# A nanobody against a cyanobacterial DUF732 protein

The site on this DUF732 domain-containing protein from Nostocales posed a problem of mixed chemistry. A helical face placed lysines beside aliphatic and aromatic side chains, while the neighbouring strands and loops offered polar groups and exposed backbone. A binder had to cover the nonpolar surface without leaving buried polar atoms unpaired.

Target sequence: MNKKQLWATALTTPIFALSVLASLTQPSTASSLNIACNTNASTPTVIATVTEDRTAKNITILNFLSQYFSPEDAVQNCQKTAKVLQHLYNTNYANYLTNDKLNSQPVVCAVERRGIDCNHDSAQILFTLNPTANSSQALYEMLGSDFKQAQPPDARTVSRIYSEIKPRKSWWFF

Starting nanobody: QVQLVETGGGLVQPGGSLRLSCTASGFDFSFFNMTWYRQAPGKQRELVAVINDDGSITNYTDSVRGRFTISRDNTKNMVYLQMNSLKPEDTAVYYCNVWFSGSWGQGTQVTVSS

All structures were computed, and every gain or loss in binding is a prediction rather than a measurement. Residues are numbered sequentially along each chain, not by an antibody scheme. Each round edited the running best, initially the starting nanobody, and was compared with it.

## CDR1 and CDR3 at the helical face

Round 1 combined F31->T in CDR1 with G102->W in CDR3 and gave a predicted loss. Binder F31 had lain against target K80, K83 and V84, with its backbone hydrogen-bonded to target Q124. Threonine only grazed this surface, and the new tryptophan, replacing a glycine without steady contacts, merely brushed target Y93. Binder D28 gained a salt bridge to target K83, but framework Y37 lost its hydrogen bond to target D121. Thinner packing may have contributed, although neither edit was isolated.

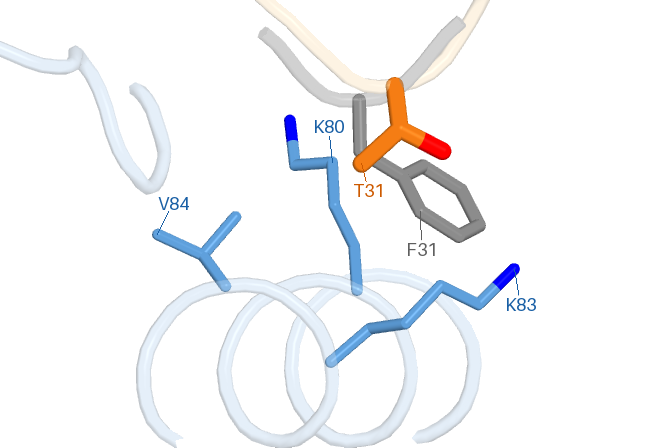
F31->T beside target K80, K83 and V84, with the old side chain gray, the new one orange and target residues blue. Only one of the repeated predictions is pictured each time, with dashes for its possible hydrogen bonds; the text counts only contacts that most of the models share.

In round 2, D28->E left predicted binding essentially unchanged. Neither acid at this CDR1 position held a steady contact, so the extra methylene apparently reached nothing useful.

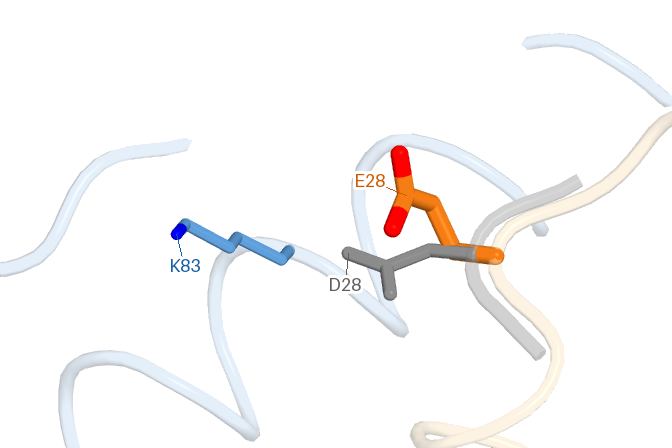
D28->E near target K83.

Round 3 paired F32->G with F100->D, and the predicted loss was large. Binder F32 had rested on target V84, H87 and Q124, and binder F100 on target H87 and Y93. Without these rings, the nanobody could not be placed reliably. Removing one side chain and putting a charge in place of the other probably stripped away much of the nonpolar contact.

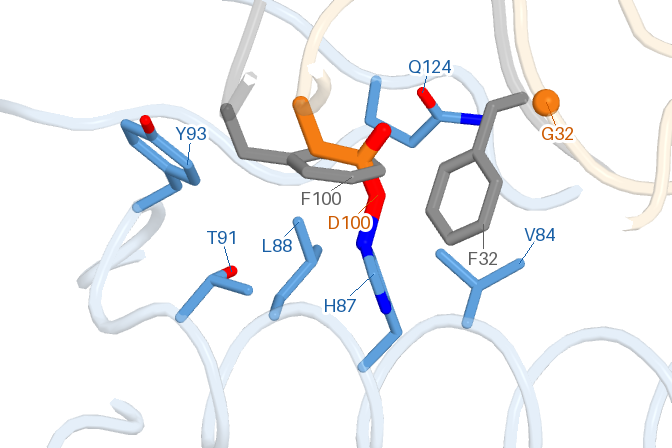
F32->G and F100->D among target V84, H87, L88, Y93 and Q124.

F31->L and F32->M, made together in round 4, produced a predicted gain and became the running best. Leucine kept the packing on target K80 and K83 and the backbone bond to Q124, while methionine retained mainly the contact with Q124. In CDR3, binder W99 additionally reached target A110, V111 and E112. The flexible side chains may have let the loops settle differently, but the gain could not be assigned to either edit.

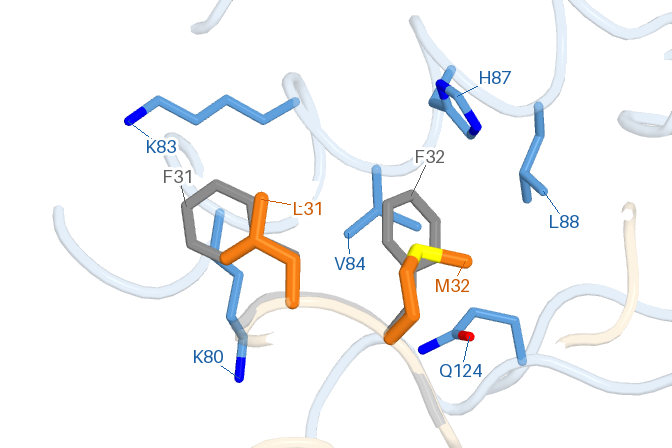
F31->L and F32->M with target K80, K83, V84, H87 and Q124.

A predicted gain followed W99->V in round 5, and the edit was carried forward. Tryptophan had spread across target L88, Y93, A110 to E112 and S122 to Q124, whereas valine touched only Y93 and S122. Meanwhile binder F100 reached target T91, and binder D28 hydrogen-bonded to target H87. The indole may have been too bulky for its neighbours to seat well, so its broad contact was a poor guide to its worth.

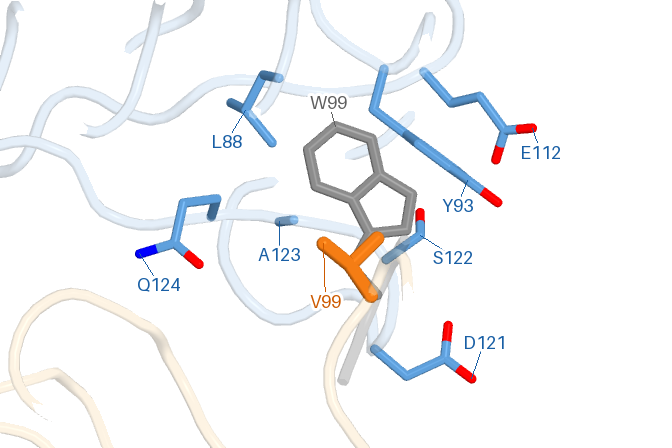
W99->V beside target L88, Y93, S122 and Q124.

Round 6 introduced M32->Y, a predicted gain that updated the running best. Methionine had by then been touching target V84 and Q124, and tyrosine added H87 and L88. Binder F100 exchanged its contact with target T91 for one with L88, and the bond from binder D28 to target H87 disappeared. A broad, rigid ring seemed to fill the space between the helix and Q124 more completely.

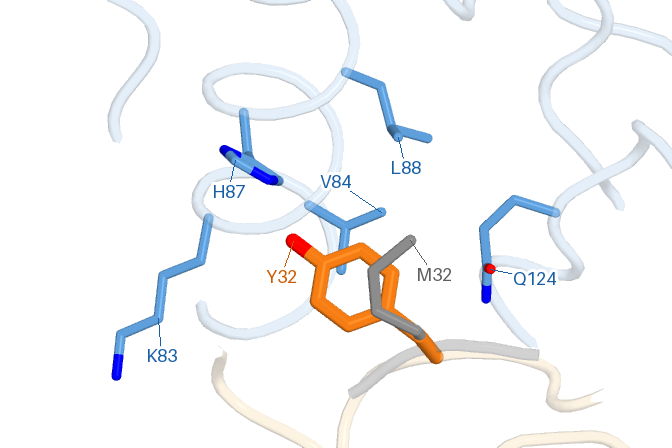
M32->Y among target V84, H87, L88 and Q124.

## The strand edge and the helix flanks

N33->Y caused a large predicted loss in round 7. This CDR1 asparagine had hydrogen-bonded to the backbone of target A123 and to Q124, against which it also packed. With tyrosine, no dependable binding arrangement emerged. The ring was probably too large, and it lacked the compact amide that could both donate and accept hydrogen bonds at close range.

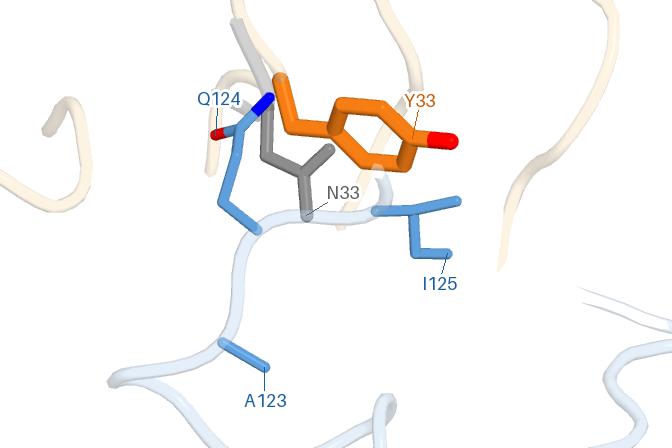
N33->Y beside target A123, Q124 and I125.

Round 8 tried F100->M and returned a predicted loss. The CDR3 phenylalanine had covered target H87, L88 and Y93, and methionine kept H87 and Y93 but let go of L88. A narrow, flexible chain appeared to be an incomplete substitute for a flat ring.

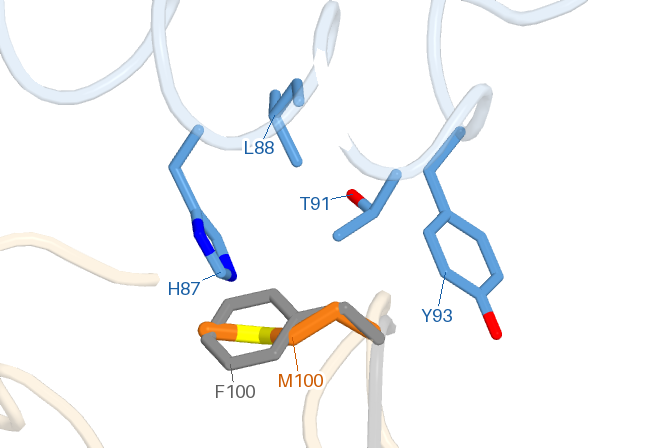
F100->M with target H87, L88, T91 and Y93.

With F100->L in round 9, the predicted loss was large. Leucine touched only target H87, giving up L88 and Y93. Binder Y32 also came away from target H87 and L88, and binder N52 from target I125. The shorter, branched side chain seemingly could not span this patch or support the neighbouring packing, so hydrophobicity alone did not suffice.

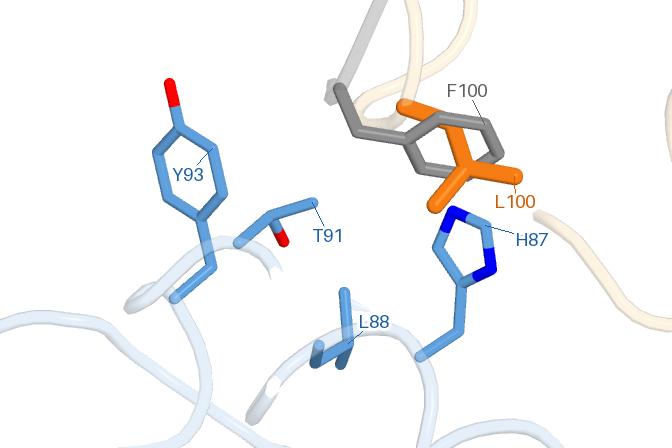
F100->L with target H87, L88, T91 and Y93.

Round 10 made the edit L31->P, with no clear predicted change, and leucine was retained. Proline preserved the packing on target K80 and V84 and the backbone bond to Q124. It no longer lay against target K83, which instead formed a salt bridge with binder D28. Since proline has no backbone NH, the bond to Q124 presumably used its carbonyl.

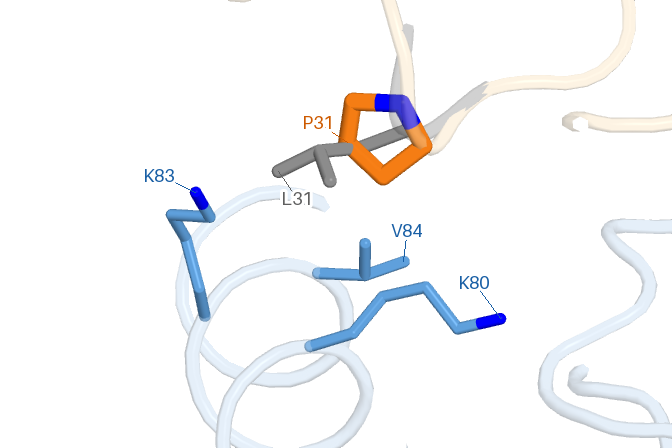
L31->P beside target K80, K83 and V84.

## CDR2 and the adjoining polar contacts

In round 11, the CDR2 edits D53->L and S56->T brought a large predicted loss. Binder D53 had formed a salt bridge with target K80, while binder S56 had only skimmed target T128. The variant had no convincing position on the target. Removal of the charge pair was the likelier cause, though the edits were not separated.

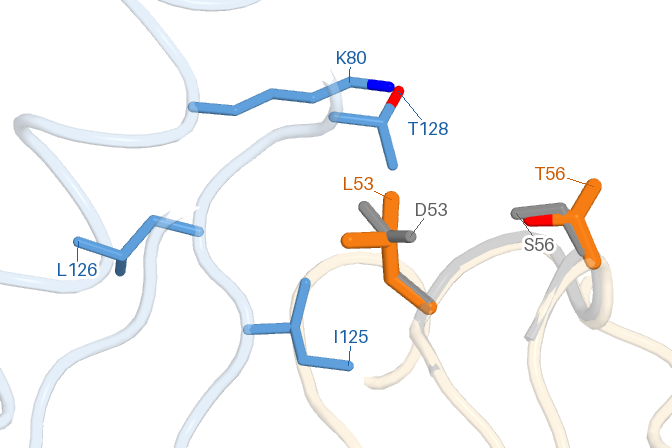
D53->L and S56->T near target K80, I125 and T128.

D53->F together with F100->L also gave a large predicted loss, in round 12. The edits removed the acid facing target K80 and the ring covering target H87, L88 and Y93, and the modelled placement became unreliable. Because F100->L had been so costly alone, this round said little about position 53.

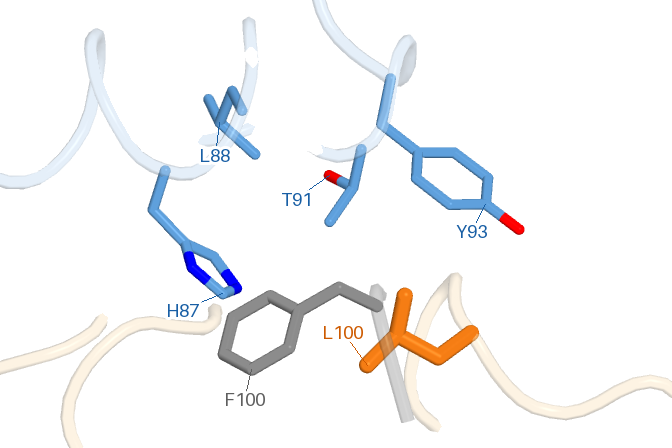
F100->L shown with target H87, L88, T91 and Y93.

Round 13 substituted N33->L, at a large predicted loss. Leucine is close to asparagine in size and shape, but its side chain could not reproduce the hydrogen bonds to target A123 and Q124, and no trustworthy complex resulted. Alongside round 7, this suggested that the amide chemistry mattered, beyond any limit on bulk.

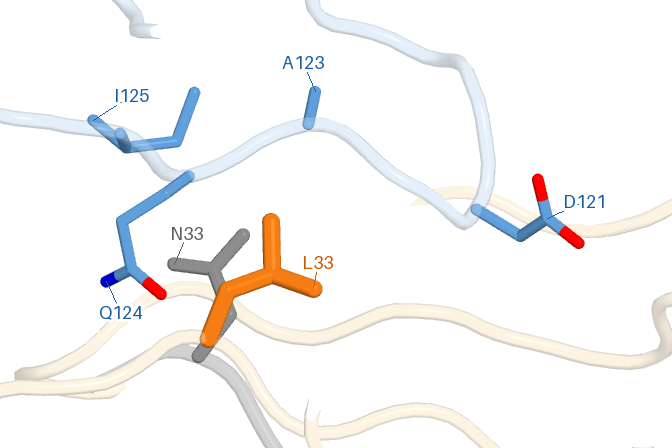
N33->L beside target D121, A123 and Q124.

## CDR1 between the helix and Q124

A large predicted loss came from Y32->L in round 14. Leucine kept target H87 and Q124 but lost V84 and L88. Its neighbour, binder L31, also lost its packing on target K80 and V84 and its backbone bond to Q124. Position 32 thus appeared to help seat the loop, a role that the longer methionine had apparently filled better than leucine.

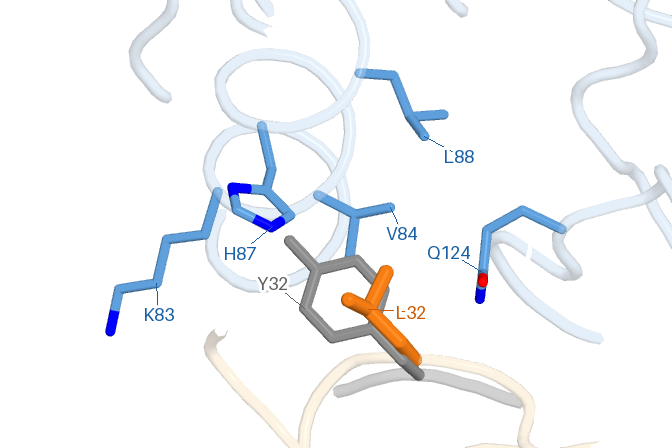
Y32->L among target V84, H87, L88 and Q124.

Y32->D, in round 15, led to a large predicted loss. The ring's contacts with target V84, H87, L88 and Q124 gave way to an uncertain placement of the whole nanobody. A short carboxylate would cover little of this surface and be costly to desolvate beside valine and leucine.

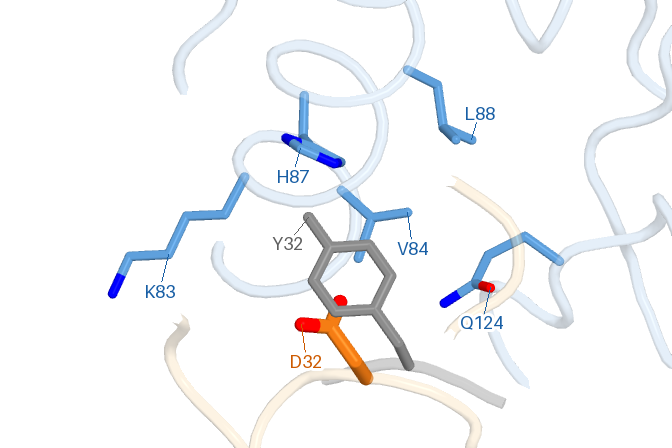
Y32->D among target V84, H87, L88 and Q124.

Round 16 joined L31->V with N59->S, and predicted binding stayed about level, so neither was adopted. Valine kept target K80, V84 and the backbone bond to Q124, while target K83 again traded its packing for a salt bridge with binder D28. In CDR2, serine preserved the asparagine's hydrogen bond to target N119. Both smaller residues seemed able to do the essential work.

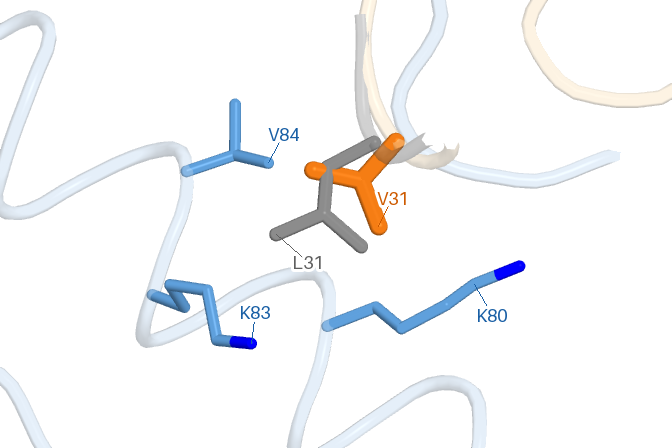
L31->V beside target K80, K83 and V84.

## The assembled interface

The best design was that of round 6, which differed from the start by F31->L, F32->Y and W99->V. It showed a large predicted gain over the starting nanobody, and its interface was modelled with confidence.

Final nanobody: QVQLVETGGGLVQPGGSLRLSCTASGFDFSLYNMTWYRQAPGKQRELVAVINDDGSITNYTDSVRGRFTISRDNTKNMVYLQMNSLKPEDTAVYYCNVVFSGSWGQGTQVTVSS

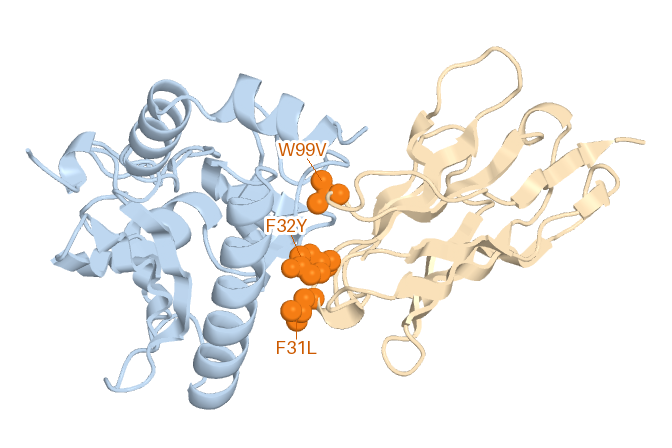
The whole final complex, with the target pale blue, the binder pale orange and side chains that differ from the start as orange spheres.

## What the target wanted from a binder

The predictions favored aromatic rings at binder positions 32 and 100: tyrosine against target V84, H87, L88 and Q124, and phenylalanine across target H87, L88 and Y93. Beside them, they favored asparagine at 33 for hydrogen bonding to target A123 and Q124, and compact valine over tryptophan at 99. Position 31 accepted leucine, proline or valine, each packing on the helix while keeping the backbone bond to target Q124.

Binder D53 seemed worth keeping opposite target K80, although it was never changed alone. Position 59 held its bond to target N119 with either asparagine or serine. Further contacts, never edited directly, joined binder Y37 and L47 to target D121, binder N52 and I57 to the strands around target I125, and the backbone of binder T58 to target N103.

The predictions argued against leucine or aspartate at 32, leucine or methionine at 100, and leucine or tyrosine at 33. Overall, they favored close-fitting rings on the helical face and a small polar amide at the strand edge.